# A nanobody against Streptococcus iniae thioredoxin

The target is a thiol reductase thioredoxin from Streptococcus iniae, and the binder is a 121-residue nanobody. All structures and binding effects described here are computed estimates that await testing by experiment.

Target sequence: MSIEAIFQAFTPVNMDQMETLLQKEELILFVGRLSCPYCRKFAPKLQQASLSQKKEVYFLDSEDLAYFDDIQAFRHQFGMTTVPALLVKHQGSLDLVCDSSMTLSEIEKRLAI

Starting nanobody: EVQLVESGGGLVQPGGSLRLSCAASGSVFSIYSTAWYRQAPGKGRELVAGITSGGSLIYADSVKGRFTISRDNAKNTLYLQMNSLRPEDTAVYYCAFLRSSDDGYDLTMYWGQGTLVTVSS

Modelled complex:
């Protein structure tokens, strides 16, 4: 499976939808971009974890030209200093990790909540 | 450092055509996203057309079918062909080049100085 197909398997979101998305009780959000080597390393592991844990992962493309300024403001607000960033919301609790080196098992545990 | 220089703007009548050029210095064009934005007086800057890092083309609905974005990687030049121009296309047009830092953490948007397009009788 190509890296492009892996990124396309996530559910895309843009900044017009983000306020509504953040109000959900459960949310798994990947912020990144296809052009980032660390994101290309992380995304296959995240896709495998999403399949094994049967969880939907939303994807915000940090390179989205139409929303670039809004995305930068959003990342700043949430302390997403690097990509890939994984934001997991469970029962109102938010967990953010910006670590492309997480193993598949570590990612699975975060999604299993 | 990346510098972008736009050219090709001017005064044109409705229905006319213009071709904008954006010459980039320094960086390889093909790796990163490139785009044209425009800003009409009293309005925010909006995306007109873009080429994503993956090579896909994006157009604002208001210009779809009339404008064509292209690039020549050998010349490090981005183009916008504008046909069937309307008065509402009047704006300063900016080229933009979106590039990642060497460590992959940040994105930087580089902007040209802008070229004015006026569509008027």
């Amino acid at each position: 499976m190509s890296i492009e197909a892996i990124f396309q398997a996530f559910t895309p979101v843009n900044m017009d939808q983000m306020e509504t998305l953040l109000q959900k009780e459960e949310l798994i959000l990947f912020v990144g971009r296809l052009s980032c080597p660390y994101c290309r390393k992380f995304a296959p592991k995240l896709q495998q974890a999403s399949l094994s844990q049967k969880k939907e992962v939303y994807f915000l493309d940090s390179e989205d030209l139409a929303y670039f300024d809004d995305i930068q403001a959003f990342r700043h607000q949430f302390g997403m200093t690097t990509v890939p960033a994984l934001l997991v919301k469970h029962q109102g609790s938010l967990d953010l990790v910006c670590d492309s080196s997480m193993t598949l098992s570590e990612i699975e545990k975060r999604l299993a909540i | 450092e990346v510098q972008l220089v736009e050219s090709g703007g001017g005064l044109v009548q409705p229905g006319g055509s213009l071709r904008l050029s954006c010459a980039a210095s320094g960086s390889v064009f093909s790796i990163y996203s490139t785009a044209w934005y425009r800003q009409a007086p009293g309005k925010g800057r909006e995306l007109v057309a873009g080429i994503t890092s993956g090579g896909s083309l994006i157009y604002a609905d208001s210009v779809k079918g009339r404008f064509t974005i292209s690039r020549d990687n050998a010349k490090n030049t981005l183009y916008l062909q504008m046909n069937s121009l309307r008065p509402e296309d009047t704006a300063v047009y900016y080229c933009a080049f979106l590039r990642s830092s060497d460590d992959g953490y940040d994105l930087t948007m580089y902007w040209g100085q802008g070229t004015l397009v006026t569509v008027s009788s």

Residues are numbered sequentially along each chain, not by an antibody scheme.

The starting design meets the target with all three CDR loops and part of its framework. S33 in CDR1 and S53 in CDR2 hydrogen-bond to the target's E63. Framework Y37 hydrogen-bonds to the backbone of target L65, while framework L47 rests against target L65 and A66. In CDR3, L98, L107 and M109 gather around the target's F68. L107 also touches target R33, to which the binder's G104 makes a backbone hydrogen bond, and the binder's Y105 lies against target T82.

## 1. G50N/G104W/Y105T

G50 in CDR2 grazes target L65. In CDR3, G104 bonds through its backbone to target R33, and Y105 touches target T82. The predicted effect of the three swaps on binding, judged against the starting design, is a large reduction.

The variant cannot be placed reliably on the target. Either glycine may lack room for a side chain, or the tyrosine ring may be missed, but the swaps cannot be judged separately.

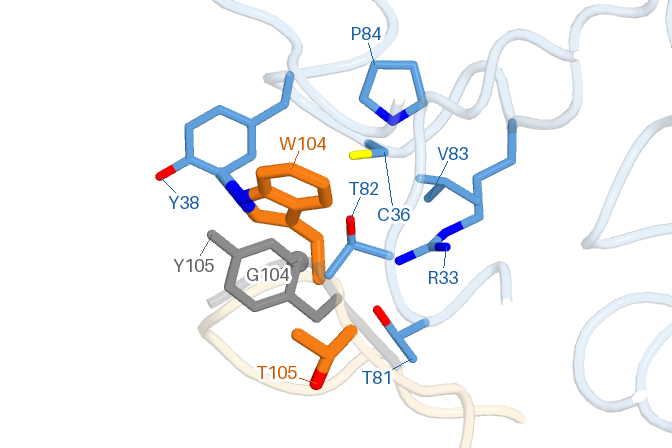
G104W and Y105T near target R33, Y38 and T82, with old side chains in gray, new ones in orange and target residues in blue. These views use one predicted model apiece and draw its polar contacts as dashes; the text goes by what most predictions agree on, which may be fewer bonds.

## 2. A35F

A35, at the end of CDR1, makes only slight contact with target L65. Prediction places A35F far below the starting design.

No dependable binding arrangement emerges. The light contact of alanine need not mean spare room, and a phenyl ring probably crowds the target's leucine or the neighboring binder residues.

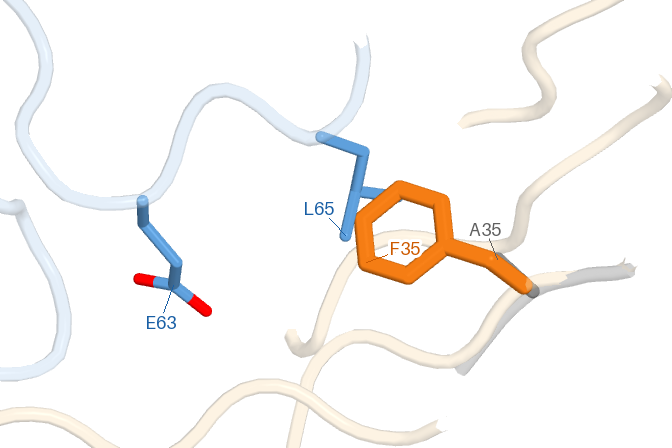
A35F laid onto the earlier design's pose, beside target E63 and L65.

## 3. I51N

I51 in CDR2 only brushes target L65. The binder with I51N is expected to bind about as avidly as the starting design.

Asparagine keeps the same marginal contact, suggesting that this side chain contributes little to recognition. The swap is not carried forward.

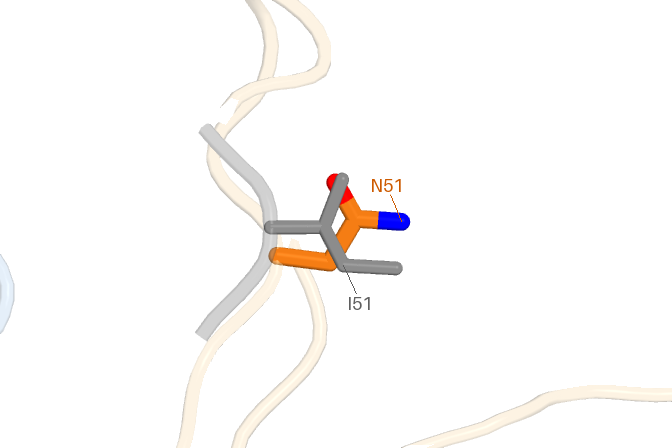
I51N, with no target residue close enough to be drawn.

## 4. A35F/S53H/L107E

A35 in CDR1 grazes target L65, S53 in CDR2 hydrogen-bonds to target E63, and L107 in CDR3 lies against target R33 and F68. Next to the starting design, this variant is predicted to bind much worse.

Its position on the target is uncertain. A35F does comparable damage alone, so the result says little about the other two swaps.

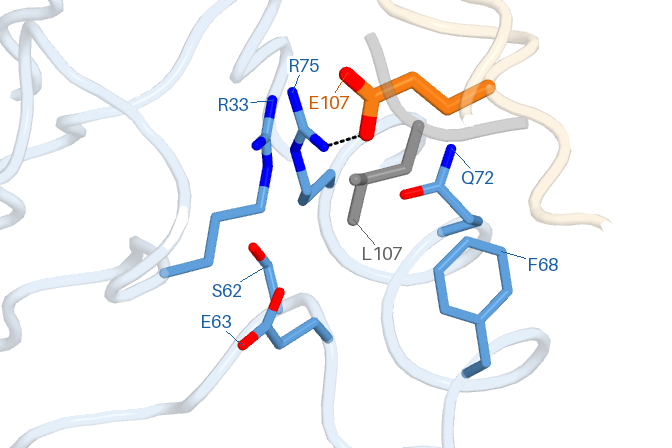
L107E among target R33, E63, F68 and R75.

## 5. L98H

L98 in CDR3 sits against the ring of target F68. The L98H variant's predicted affinity sinks below that of the starting design.

The model finds no convincing fit. Histidine is flat and polar, and probably substitutes poorly for a branched hydrocarbon in this nonpolar contact.

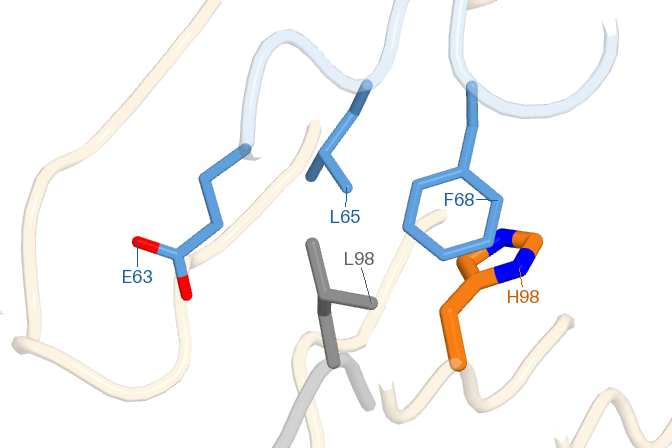
L98H near target E63, L65 and F68.

## 6. D103G

D103 in CDR3 makes a glancing contact with target Y38. The computed effect of D103G on binding, judged against the starting design, is an improvement.

Glycine has no lasting contact with the target, so the gain is probably indirect. Removing the charged side chain and freeing the backbone may let CDR3 settle differently, and the binder's Y105 does move toward target R75. This becomes the best design so far.

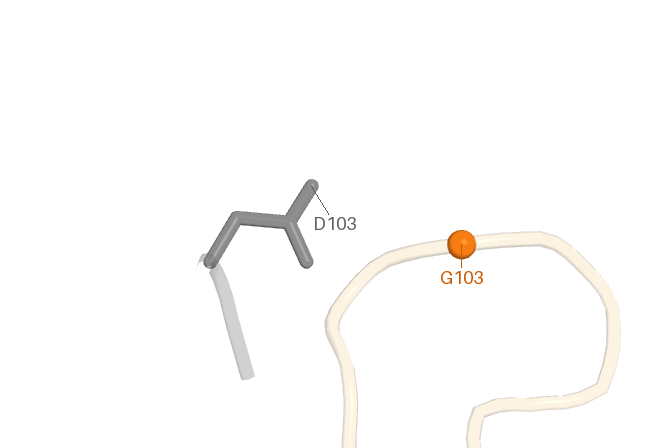
D103G, with the old binder laid onto the new pose and no target residue near enough to be drawn.

## 7. I58N

I58 in CDR2 lightly touches target L65. Prediction puts I58N far below the best design so far.

No trustworthy complex is obtained. The faint original contact does not explain so large a loss, though isoleucine may help maintain a nonpolar surface around the target's leucine.

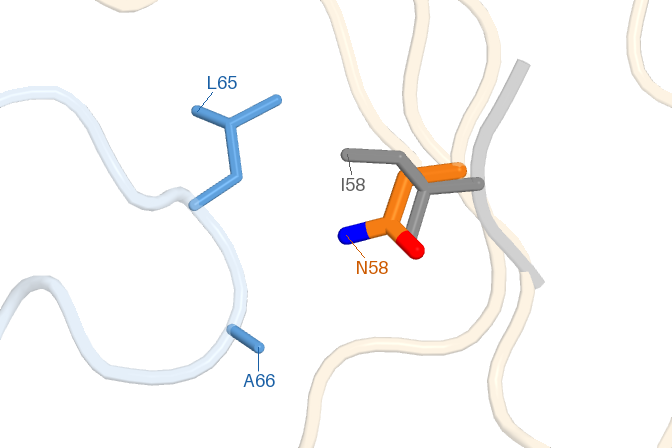
I58N beside target L65 and A66.

## 8. Y105F

Y105 in CDR3 now makes a backbone hydrogen bond to target R75 and lies against target R75, H76, M80 and T81. The binder with Y105F is expected to bind less avidly than the best design so far.

Phenylalanine sits elsewhere, against target Y38, with its backbone bonded to target R33. Only a hydroxyl has been removed, so a polar tip may help position this residue, although no hydrogen bond from that hydroxyl is seen.

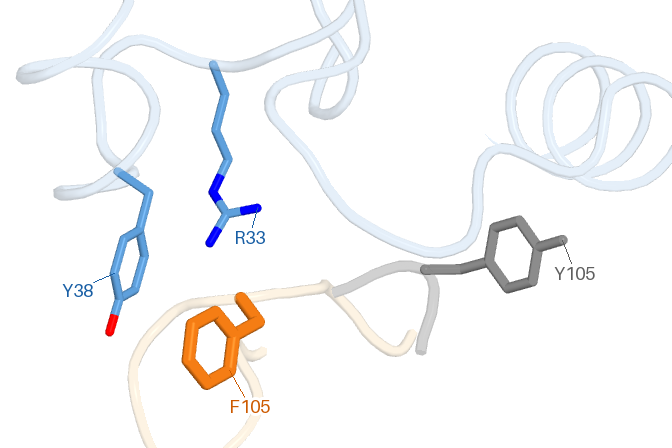
Y105F near target R33 and Y38, with the old binder laid onto the new pose.

## 9. L98Y

L98 in CDR3 touches target E63 and F68 in the current design. Next to the best design so far, the L98Y variant is predicted to bind far worse.

It has no well-defined placement. Like histidine, tyrosine puts a rigid ring with a polar group where a compact aliphatic side chain seems to fit.

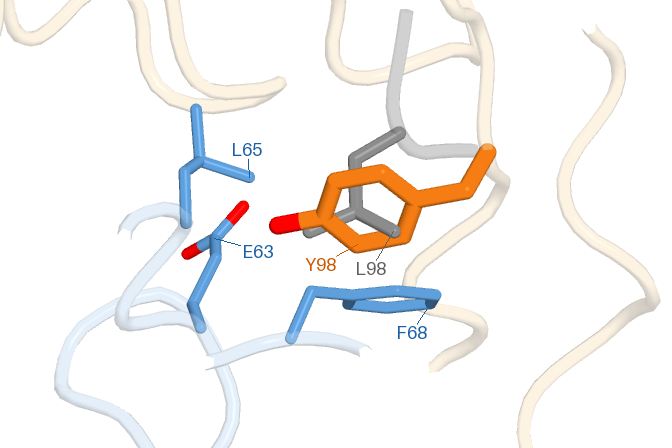
L98Y near target E63, L65 and F68.

## 10. L98A/G103S/Y105I

All three swaps lie in CDR3. L98 contacts target E63 and F68, G103 has no regular partner, and Y105 lies along target R75, H76, M80 and T81, with a backbone bond to that arginine. The variant's modelled affinity falls far below that of the best design so far.

The complex cannot be modelled with confidence. Two contacting side chains shrink while the loop loses a flexible glycine, and any of these changes could be responsible.

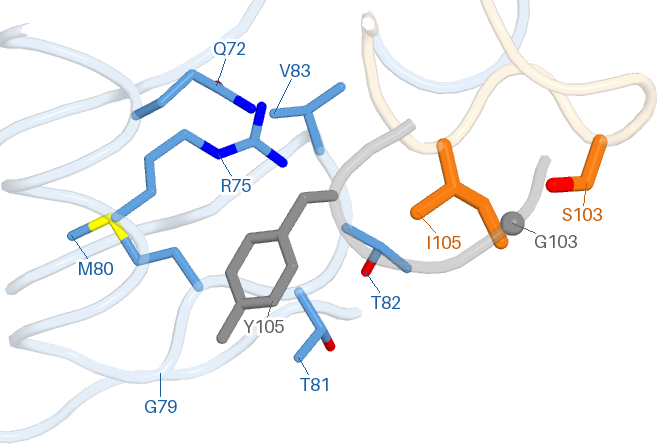
Y105I and G103S laid onto the earlier design's pose, near target R75, M80, T81 and T82.

## 11. Y32D/S100P/D106N

Neither Y32 in CDR1 nor S100 in CDR3 keeps a contact with the target, whereas D106 in CDR3 forms salt bridges with target R33 and R75. The predicted effect of these swaps, judged against the best design so far, is an improvement in binding.

The binder's N106 hydrogen-bonds to target R75 and the backbone of target T81. Its D32 hydrogen-bonds to target S35, despite lying near the like-charged target E63. P100 makes no persistent contact but may stiffen CDR3, where G103 gains a backbone bond to target Y38. The new bonds may outweigh the lost salt bridges, though no single swap can take the credit. All three are carried forward.

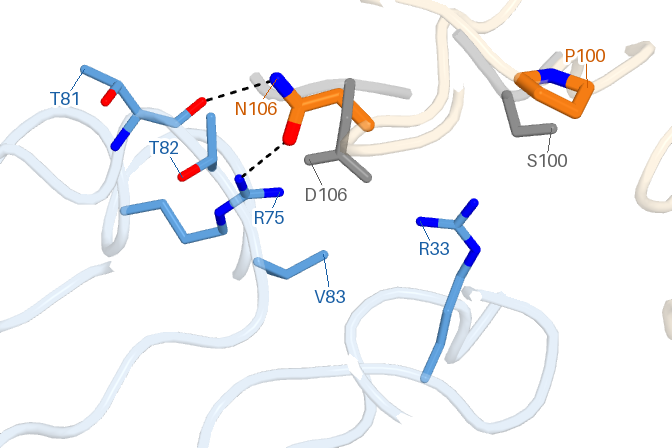
D106N and S100P, with target R33, R75, T81 and T82.

## 12. L107H

L107 in CDR3 nestles against target R33, E63 and F68. Prediction places L107H far below the best design so far.

Histidine hydrogen-bonds to target R33 and still touches F68, but loses contact with E63. The binder's S33 gains a bond to target E63, while its Y105 loses a backbone bond to target R33. The added bonds apparently cannot make up for the loss of leucine's close fit.

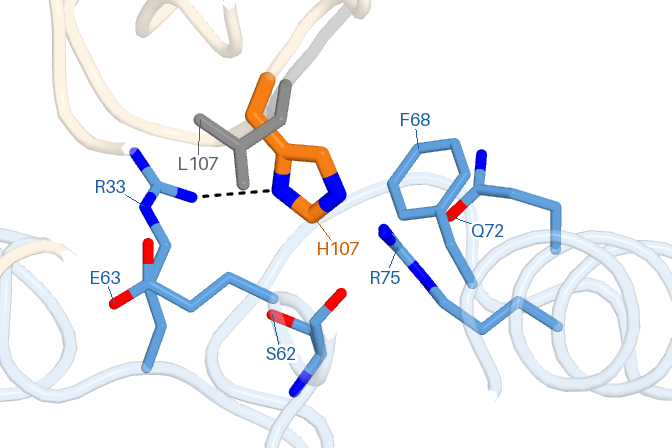
L107H among target R33, E63 and F68.

## 13. S33D

The binder's S33, in CDR1, now only skims target E63 and L65. The binder with S33D is expected to bind less avidly than the best design so far.

Aspartate presses against both residues, bringing its negative charge close to target E63. The binder's D32 loses its bond to target S35, and its A35 loses contact with target L65. Repulsion among the clustered carboxylates probably displaces CDR1.

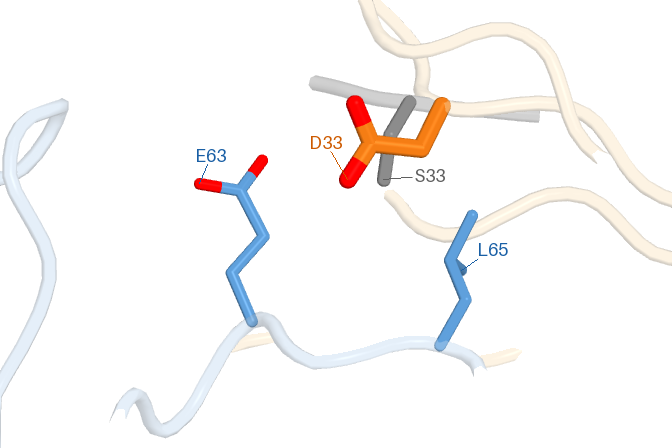
S33D beside target E63 and L65.

## 14. N106H

N106 in CDR3 hydrogen-bonds to target R75 and the backbone of target T81. Next to the best design so far, the N106H variant is predicted to bind much worse.

Histidine makes neither bond and merely grazes target R33, T81 and T82. The binder's D32 and G103 also lose their hydrogen bonds to the target. The ring is polar, but probably cannot present a donor and acceptor where the amide does.

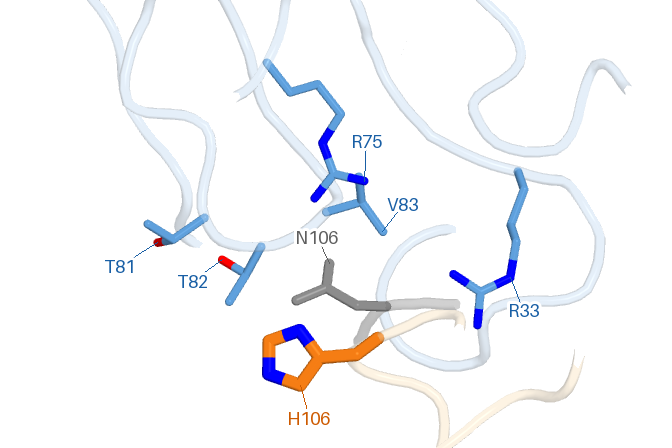
N106H near target R33, R75, T81 and T82.

## 15. M109R

M109 in CDR3 rests against target F68. The M109R variant's predicted affinity rises above that of the best design so far.

Arginine keeps that contact and adds a salt bridge to target D69. Its long side chain can probably cover the ring much as methionine does while carrying a positive charge to the adjacent acid. The swap is carried forward.

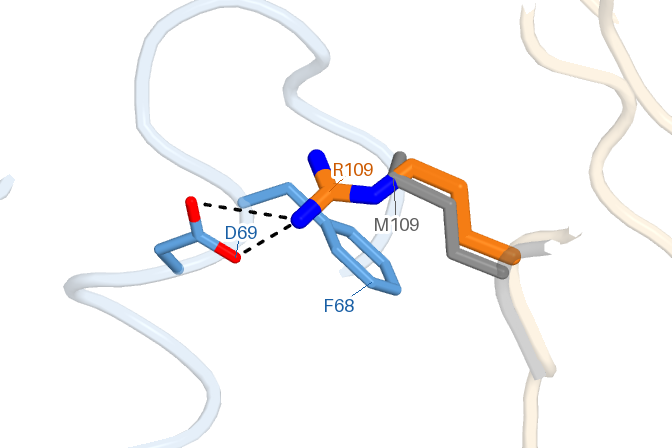
M109R with target F68 and D69.

## 16. Y105Q

Y105 in CDR3 now lies against target Y38 and T82, with a backbone hydrogen bond to target R33. The computed effect of Y105Q on binding, judged against the best design so far, is about neutral.

Glutamine touches the same two residues, and its backbone bonds to that of target V83 instead. The binder's G103 loses its bond to target Y38. An aromatic ring thus seems dispensable in this design, perhaps because glutamine also offers length and a polar tip. Tyrosine stays.

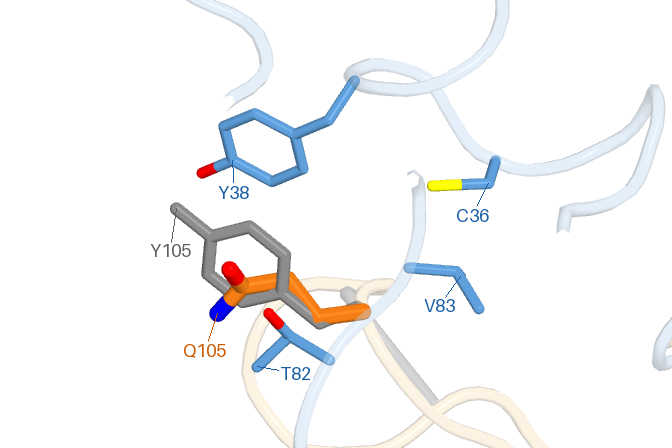
Y105Q near target Y38, T82 and V83.

## 17. L107F

L107 in CDR3 fills the space beside target R33, E63 and F68. Prediction puts L107F far below the best design so far.

Phenylalanine touches all three, and the binder's S33 gains a bond to target E63. However, the binder's D32 and G103 lose their bonds to target S35 and Y38. As with histidine, a ring here seems to disturb the surrounding interface, suggesting that shape matters as well as hydrophobicity.

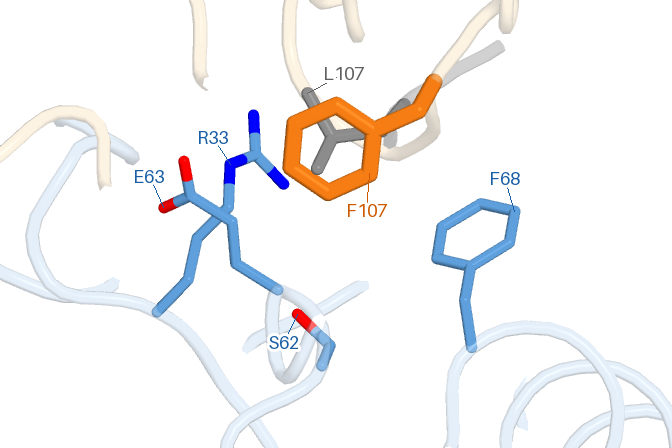
L107F among target R33, E63 and F68.

## 18. N106T

N106 in CDR3 links target R75 and the backbone of target T81 through hydrogen bonds. The binder with N106T is expected to bind far less avidly than the best design so far.

Threonine only brushes target R33 and T81, and is probably too short to make the same link. The binder's S33 gains a bond to target E63, and its Y105 trades a backbone bond with target R33 for one with V83, but these evidently do not compensate.

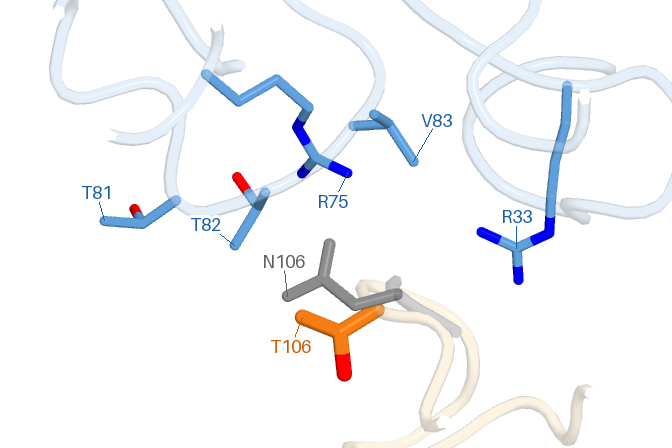
N106T near target R33, R75 and T81.

## 19. N106F

This CDR3 swap removes the amide that bonds to target R75 and the T81 backbone. Next to the best design so far, the N106F variant is predicted to bind far worse.

Phenylalanine, with no side-chain donor or acceptor, makes only faint contact with target R33 and T81. The binder's Y105 also loses its backbone bond to target R33. Together with histidine and threonine, this points to a need for precisely placed polar atoms.

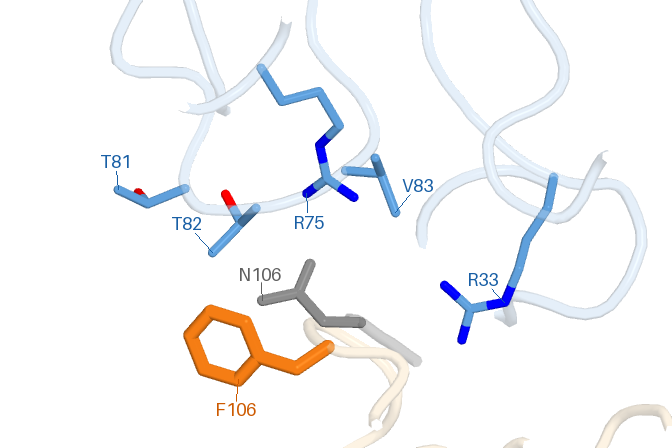
N106F near target R33, R75 and T81.

## What this target wants from a binder

The best design overall is Y32D/S100P/D103G/D106N/M109R. It is predicted to bind far better than the starting design, with a confidently modelled interface.

Final nanobody: EVQLVESGGGLVQPGGSLRLSCAASGSVFSIDSTAWYRQAPGKGRELVAGITSGGSLIYADSVKGRFTISRDNAKNTLYLQMNSLRPEDTAVYYCAFLRPSDGGYNLTRYWGQGTLVTVSS

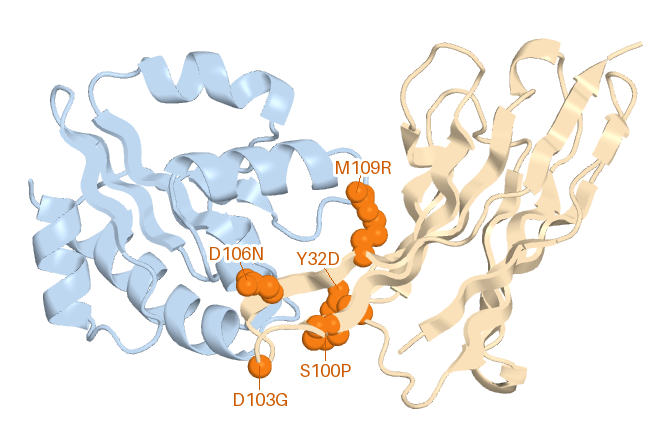
The final complex, with the target in pale blue, the binder in pale orange and the side chains that differ from the start as orange spheres.

The predictions favor a closely fitted nonpolar center around the target's L65 and F68. Leucine suits binder positions 98 and 107, where every ring tried is unfavorable. Arginine at binder position 109 keeps the F68 contact while pairing with target D69. The binder's Y37, L47 and S53 hold the target's E63 to A66 stretch in the final model as in the first, though none is varied alone.

Around this center, the predictions favor well-placed hydrogen bonds. Asparagine at binder position 106 joins target R75 and T81 as histidine, threonine and phenylalanine do not. Glycine is preferred to aspartate at 103, within a run of binder residues, 103 to 105, whose backbone engages target R33 and Y38. Binder position 105 accepts tyrosine or glutamine. D32 and P100 are supported only as a set with N106.

The models also advise against a bulky ring at binder position 35, an acid at 33 beside the target's E63, and asparagine in place of I58. A residue that hardly touches this target is not necessarily free to change.